# Reading a Minibinder Interface on a Carbohydrate Kinase Family Protein, One Substitution at a Time

## The target and its site

The target is a carbohydrate kinase family protein from Streptomyces clavuligerus; the sequence used may be one domain of it. Enzymes of this family typically transfer phosphate from a nucleotide such as ATP to a sugar or a related small molecule.

Target sequence: MSTRHGTHGTHHGTPATGDRPPCLDPLARLRAPGDPDRDVYLTGTVFLDIILTGLDSAPVRGTESWARGMGSSPGGVANMATALARLGLRTSLAAAFGDDHYGDYCWDALEQGEGIDLSLSRTVPGWHSPVTVSMAYEGERTMVSHGHEAPPPGPRGR

The site has three neighbouring parts. A helix offers a largely apolar face, with Met80, Ala83, Leu84 and Leu87 alongside the more polar Asn79, Thr82 and Arg86. Next to it, the stretch from Asp25 to Asp39 mixes greasy Leu27 and Leu30 with charged Asp25, Arg31, Asp35 and Asp39. The third part is a strand patch where Ile51, Thr53 and Met143 sit near Asp49, Ser73, Ser134 and Arg141.

All structures and outcomes described here were computed, and nothing was measured in a laboratory.

## The starting binder

The binder is a 64-residue minibinder with four strands and a helix, called helix 1.

Starting design: MIELKFSDDFFVEAEIERDGDGYYLIVYVYDYDNPDDPPSEAEVKLSASLLPYIRARLELYSRR

Predicted complex (target, then binder):
């Protein structure tokens, strides 16, 4: 456990070199001493994307469809961050995450699952990440989204 | 422009462009859920040491 108590990854400010989160660097053999620690810094909104697939009928007002599958992943700016990380770039992302189970899920998926540096990201008390629910039927998607803008960074973001 | 599929939620187009005496990786992310929306865009300046590796990686992913 690394924060002021909690279950999240690194939520404190910029870590010292010894505190850096694990970051798989597939380009390590090409780096020189003195190169920057990260190749790209991103900021933006991370959504929780929930994807329902295999619906037995189209979503229609007043009816219920049953999906045979469900997936989820961080979306929004997370898509770009994931793309850059998978291309081999050491990627840092500064975004806001809810302090709930969904925020924890997105944080872990990006940090542990994609090797993205979240040391500049923050967990926002009393707030939840925006969400998109996508429903796929016969090659088309219907979506509903909900969210609030994250509050600006507090006094520490000055 | 090389199209790369990384997930069922989005796909990526990427290329390397020269601008002046520098090289940039240009990345567009397209969301399958919003196909008519403009893509997200990022530009990443590539150092001399990264340029040939990123070029090779784009070629590998293009699956020509």

Its strands laid Phe6, Phe10, Val27, Val29, Ala42 and Val44 mostly over the target's helix. Helix 1 brought Leu50 to target Leu27 and Arg31, Tyr53 to Leu30, and Arg57 and Tyr61 to the backbone of Arg86. In a loop, Asp33 formed a salt bridge with target Arg141. This design was the first baseline; each round below was compared with the baseline of the moment.

## Helix 1 and the loop at position 33

The first round made the substitution Leu50→Pro at the start of helix 1. It came out behind in the prediction, so the baseline stayed. Leu50 had rested against target Leu27 and Arg31; Pro50 only grazed Leu30. Binder Tyr61 also lost its hydrogen bond to the backbone of Arg86, while Ala48 gained contact with Leu30. A likely reason is that proline's smaller side chain fills less of this pocket.

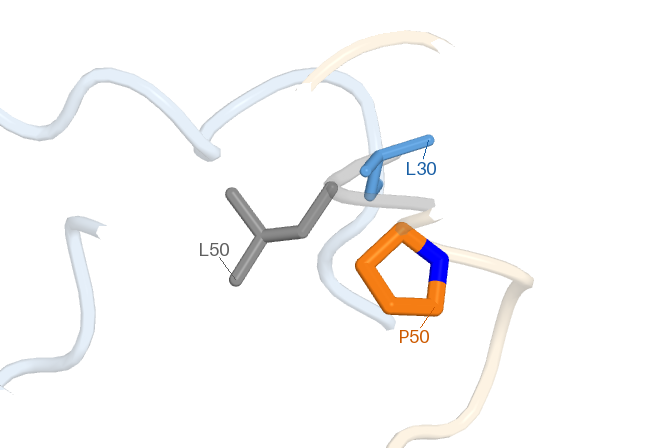
Close-up of Leu50→Pro near target Leu30, with the old side chain gray, the new one orange and the target's residue blue. These views use one predicted model apiece and draw its polar contacts as dashes; the description keeps to bonds found in a majority of the models.

The next round paired Asp33→Ala in the loop with Arg57→Ile on helix 1. The pair was predicted to diminish binding and was not kept. Asp33 had bonded to target Ser134 and Arg141, whereas Ala33 touched only Met143. Arg57 had hydrogen-bonded to the backbone of Arg86 and Leu87; Ile57 kept only apolar contact with Leu87. Both changes removed polar partners, which may explain the loss, but the pair cannot show which mattered more.

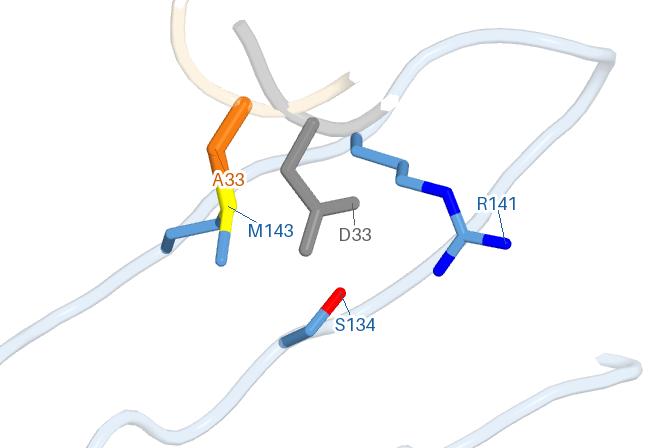
Close-up of Asp33→Ala beside target Ser134, Arg141 and Met143.

## Strand 3 and its helix neighbour

Leu25→Met, on strand 3, was then combined with Leu50→Arg. The result was a predicted loss, and the baseline held. Met25 made fuller contact with target Leu87 and Leu89 than Leu25 had. Arg50 gained a salt bridge with Asp39 but sat close to Arg31 and Arg90. Repulsion between these positive charges is a plausible cause, though Met25 was not tested alone.

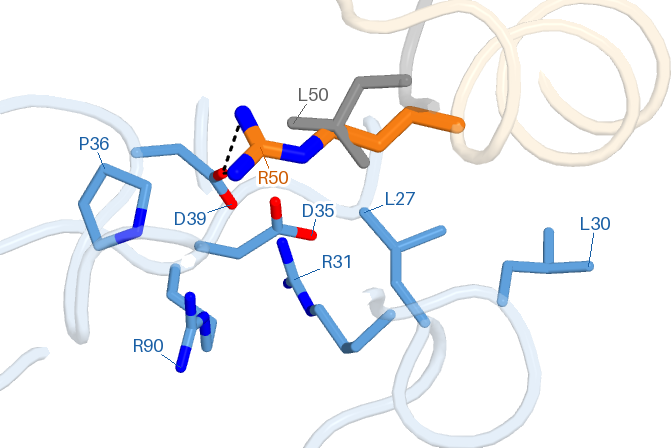
Close-up of Leu50→Arg among target Leu27, Leu30, Arg31, Asp35, Pro36, Asp39 and Arg90.

Leu25→Ile was tried by itself, and it was predicted to be harmless, neither helping nor hurting enough to replace the baseline. Both side chains only skimmed target Leu87 and Leu89. Leucine and isoleucine are equal in size and similarly greasy, which fits the small effect.

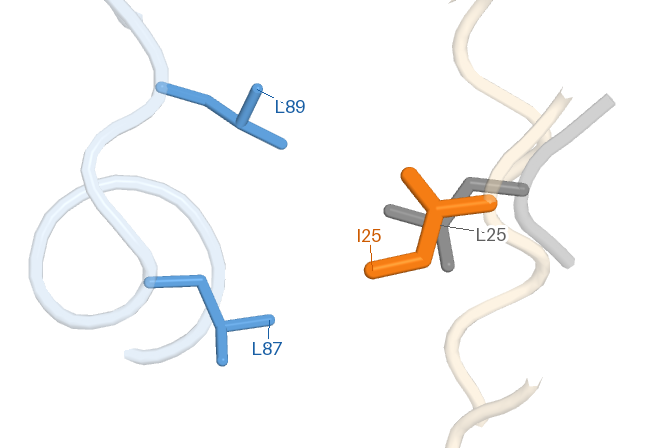
Close-up of Leu25→Ile beside target Leu87 and Leu89.

## The loop at position 8, strand 4 and helix 1

The round that followed joined Asp8→Glu, in a loop, to Leu58→Val on helix 1. Predicted binding was about level with the baseline, which was retained. Residue 8 bonds to target Arg141 through its own backbone, and that bond survived the longer side chain. Val58 lost most of Leu58's contact with Leu87, and Tyr61 lost its bond to the backbone of Arg86. New contacts from Leu4 to Leu87 and from Val12 to Ala83 may have offset this.

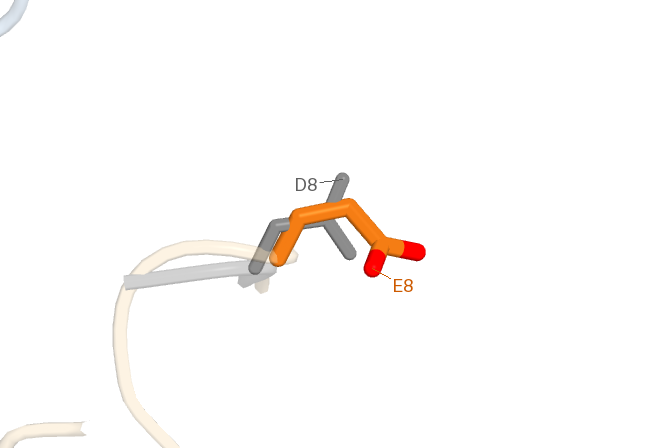
Close-up of Asp8→Glu, where no target residue is near enough to be drawn.

Ala42→Met on strand 4 was paired with Tyr53→Val on helix 1. This too was predicted to be harmless, without a gain that would change the baseline. Met42 kept Ala42's contact with target Met80 and added Leu42 of the target. Val53 touched Leu27 in place of Leu30. One apolar contact replaced another, so near-neutrality is unsurprising, although opposing effects could be hidden within the pair.

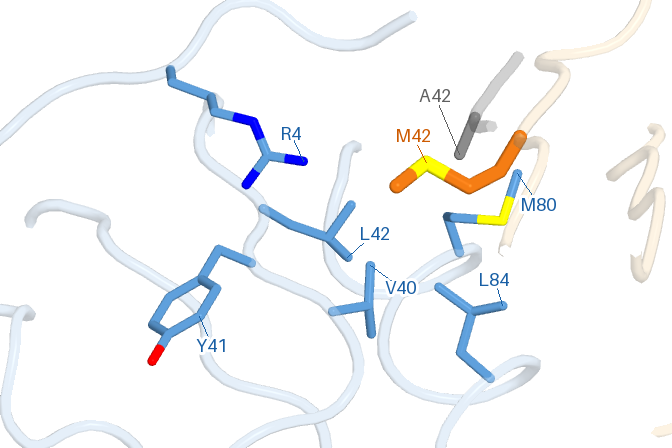
Close-up of Ala42→Met near target Arg4, Val40, Tyr41, Leu42, Met80 and Leu84.

Ser40→Ile, also on strand 4, was predicted to be harmful, and Ser40 remained. The serine had hardly met target Met80, while the isoleucine lay firmly against it. The contacts therefore do not explain this result; added apolar contact did not bring stronger predicted binding.

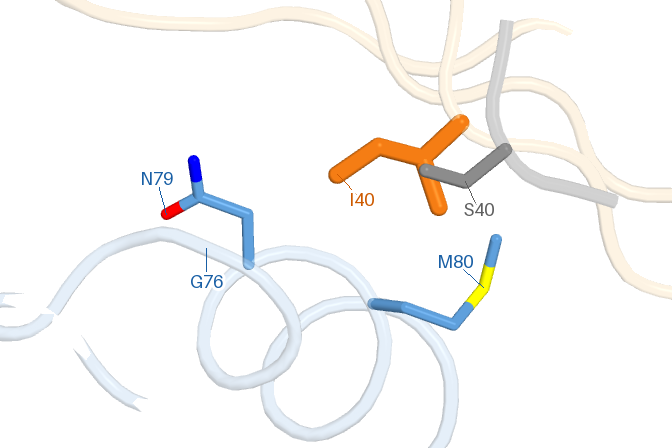
Close-up of Ser40→Ile near target Gly76, Asn79 and Met80.

## Helix 1 and the loop, revisited

Position 50 returned with Leu50→Gln, which landed level with the baseline in the prediction and was not carried forward. Gln50 gave up the contacts with target Leu27 and Arg31 but formed a hydrogen bond to Asp39. Nearby, Tyr53 exchanged Leu30 for Pro26 and Gly88. The new polar bond may have paid for the lost packing, and glutamine brings no positive charge near Arg31.

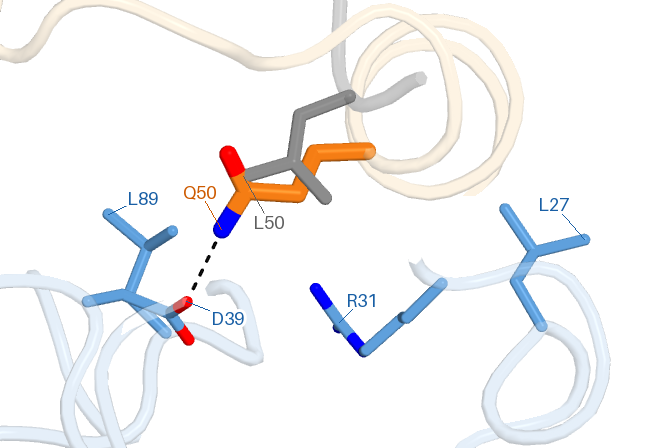
Close-up of Leu50→Gln near target Leu27, Arg31, Asp39 and Leu89.

Asp33→Ser was next combined with Tyr61→Ile, near the end of helix 1. The pair came out behind in the prediction, leaving the baseline unchanged. Ser33 kept contact with Met143 but lost the bonds to Ser134 and Arg141. Ile61 could not replace Tyr61's hydrogen bond to the backbone of Arg86, and it met Leu87 only weakly. Lost polar contacts are again a possible reason, shared between two positions.

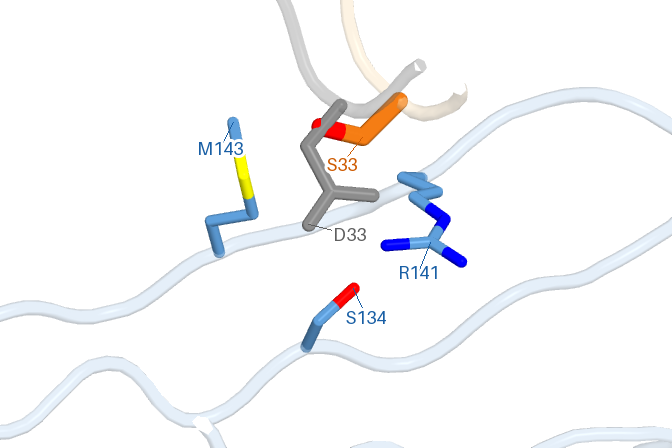
Close-up of Asp33→Ser beside target Ser134, Arg141 and Met143.

Two helix 1 substitutions, Tyr53→Val and Arg57→Leu, then produced a predicted loss together. Neither was kept. Val53 touched both Leu27 and Leu30 of the target. Leu57 lost Arg57's hydrogen bonds to the backbone of Arg86 and Leu87, along with most of its packing. Because Tyr53→Val had been part of a harmless pair, the change at 57 is the likelier cause, but this remains an inference.

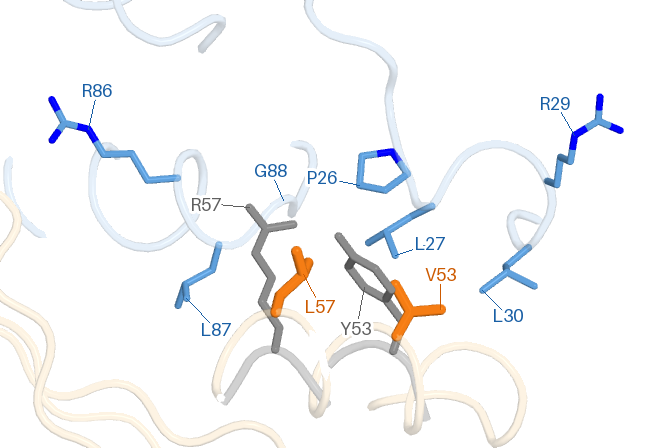
Close-up of Tyr53→Val and Arg57→Leu near target Pro26, Leu27, Arg29, Leu30, Arg86, Leu87 and Gly88.

## Strand 1 and the loops beside it

Phe6→Leu, on strand 1, was joined with Asp33→Val in the loop. The pair was predicted to boost binding, and both substitutions entered the baseline. Leu6 kept its contacts with Ala83 and Leu87 and its backbone hydrogen bond to Arg86, losing only the packing against Arg86's side chain. Val33 gave up Asp33's bonds to Ser134 and Arg141 but stayed against Met143. An apolar residue suits that methionine, though the two effects cannot be separated. Clearly, losing the Asp33 salt bridge did not prevent a predicted gain.

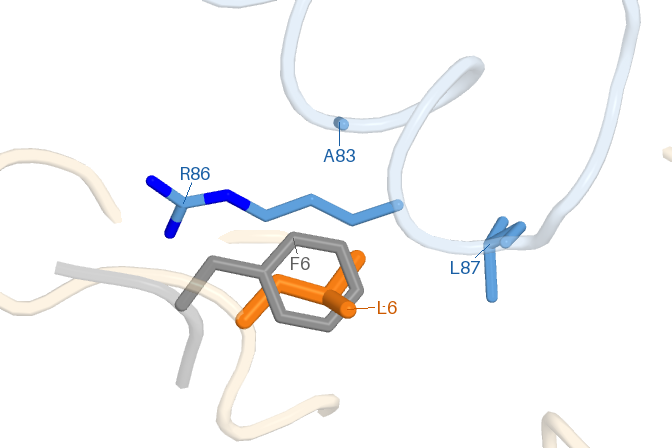
Close-up of Phe6→Leu near target Ala83, Arg86 and Leu87.

On this new baseline, Leu50→Pro was tested again. It fell far behind in the prediction and was dropped. Pro50 merely grazed target Leu27 and Leu30, and the contact with Arg31 disappeared. The whole pose shifted: Leu6 lost its backbone bond to Arg86 and moved from Leu87 to Asn79. As before, the smaller side chain offers a reasonable explanation.

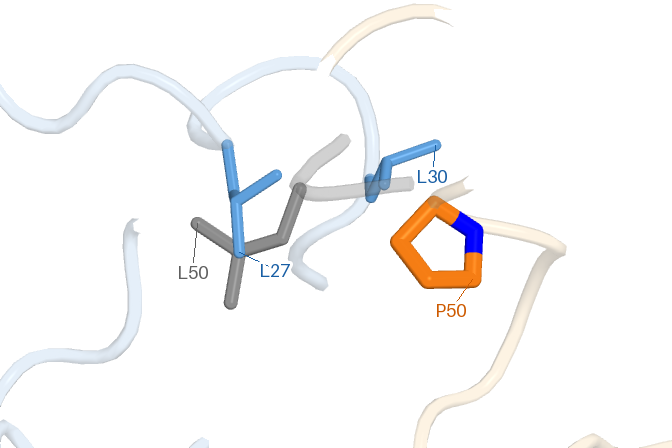
Close-up of Leu50→Pro near target Leu27 and Leu30, with the old binder laid onto the new pose.

Asp9→Phe, in a loop facing the strand patch, was then combined with Leu50→Pro. This was another large predicted loss, and the baseline stayed. Phe9 reached Ile51, Thr53, Ala136 and Arg141 of the target, and binder Asp31 gained a salt bridge with Arg141. Pro50 kept Leu27 but not Arg31. Since Leu50→Pro alone had done about as badly on this baseline, the extra contacts from Phe9 evidently did not rescue it.

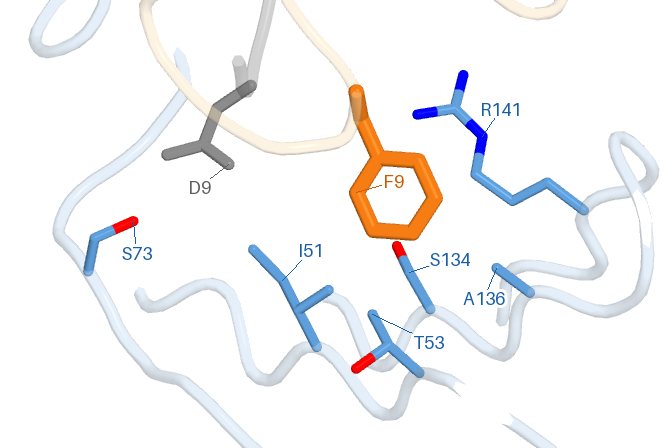
Close-up of Asp9→Phe near target Ile51, Thr53, Ser73, Ser134, Ala136 and Arg141.

Leu4→Phe, on strand 1, came out ahead in the prediction and joined the baseline. Leu4 had touched only target Leu87; Phe4 covered both Leu87 and Arg86. The larger aromatic ring probably accounts for this broader contact. The pose shifted as well, with Leu6 moving to Asn79 and Thr82 and Asp9 to Ile51. Similar shifts had accompanied the poorly ranked Leu50→Pro, so they are unlikely to explain the gain by themselves.

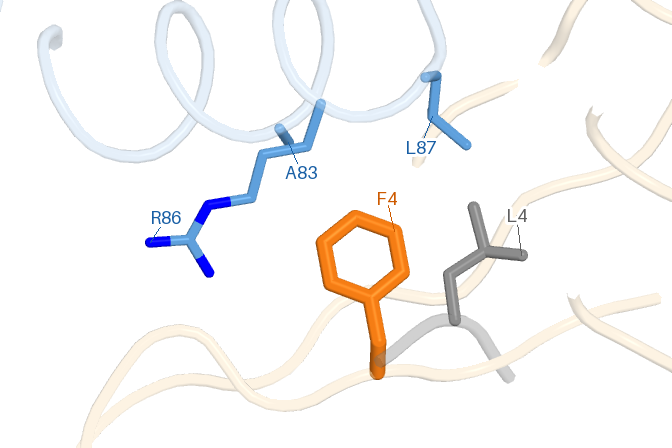
Close-up of Leu4→Phe near target Ala83, Arg86 and Leu87, with the old binder laid onto the new pose.

## Helix 1 and the loop at position 9

With Phe4 in place, Leu50→Pro was paired with Leu60→Met, farther along helix 1. The predicted loss was large, and neither was kept. In this baseline Leu50 lay against target Arg31 and Leu89; Pro50 only brushed Leu27 and Leu30. Leu60 had made slight contact with Leu27, and Met60 made none that lasted. Ser49 and Tyr53 also lost hydrogen bonds to Asp35 and Asp25. The smaller proline is again the likelier culprit, given its earlier results.

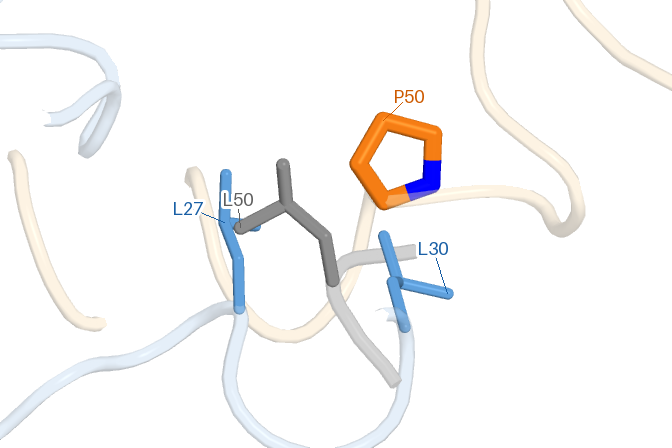
Close-up of Leu50→Pro near target Leu27 and Leu30, with the old binder laid onto the new pose.

Asp9→Phe was then tested alone and was predicted to be harmful, so Asp9 stayed. In the shifted pose, Asp9 held a salt bridge with target Arg141 and a hydrogen bond to Ser134 while resting on Ile51. Phe9 kept only Ile51. An uncharged ring cannot replace a salt bridge, which probably explains the loss.

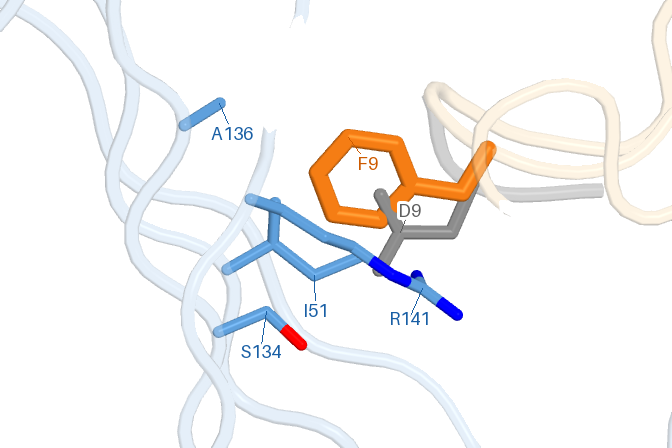
Close-up of Asp9→Phe near target Ile51, Ser134, Ala136 and Arg141.

## The assembled interface

The best design carried Leu4→Phe, Phe6→Leu and Asp33→Val, and was predicted to bind far better than the starting design.

Final design: MIEFKLSDDFFVEAEIERDGDGYYLIVYVYDYVNPDDPPSEAEVKLSASLLPYIRARLELYSRR

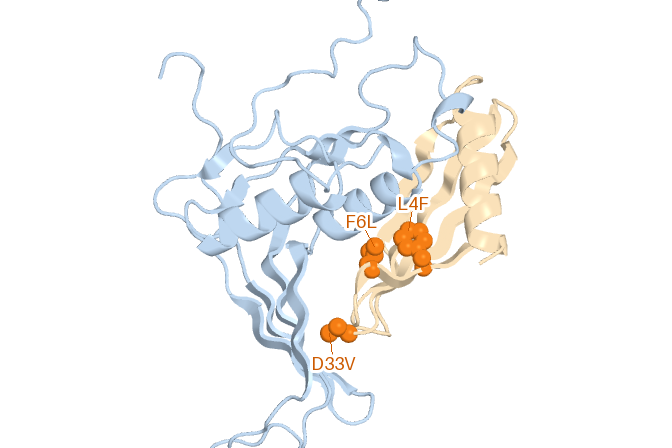
The whole final complex, with the target pale blue, the binder pale orange and the side chains that differ from the start shown as orange spheres.

## What this site wants from a binder

The predictions favor an apolar surface over the target's helix. Phe4 covers Arg86 and Leu87, and its larger ring was the one gain seen for a single substitution. Val27, Val29 and Ala42 gather around Met80, with leucine now at position 6. More grease is not always better, however: Ser40→Ile added contact and still lost ground.

Around the mixed stretch from Asp25 to Asp39, position 50 favors leucine. Glutamine was tolerated on the starting design, proline fell behind every time, and arginine is doubtful beside Arg31 because it was tested only in a pair. Arg57 is best kept for its polar bonds; both apolar replacements were in losing pairs. Tyr61 deserves similar but more cautious treatment, since its bond to the target's backbone was also lost in a harmless round.

At the strand patch, the predictions favor a negative charge at position 9, facing Arg141. Position 33 is less settled: alanine and serine appeared in losing pairs, valine in a winning one, so its value may depend on its partners. Positions 8 and 25 accepted close relatives of their residues, glutamate and isoleucine, with little predicted change.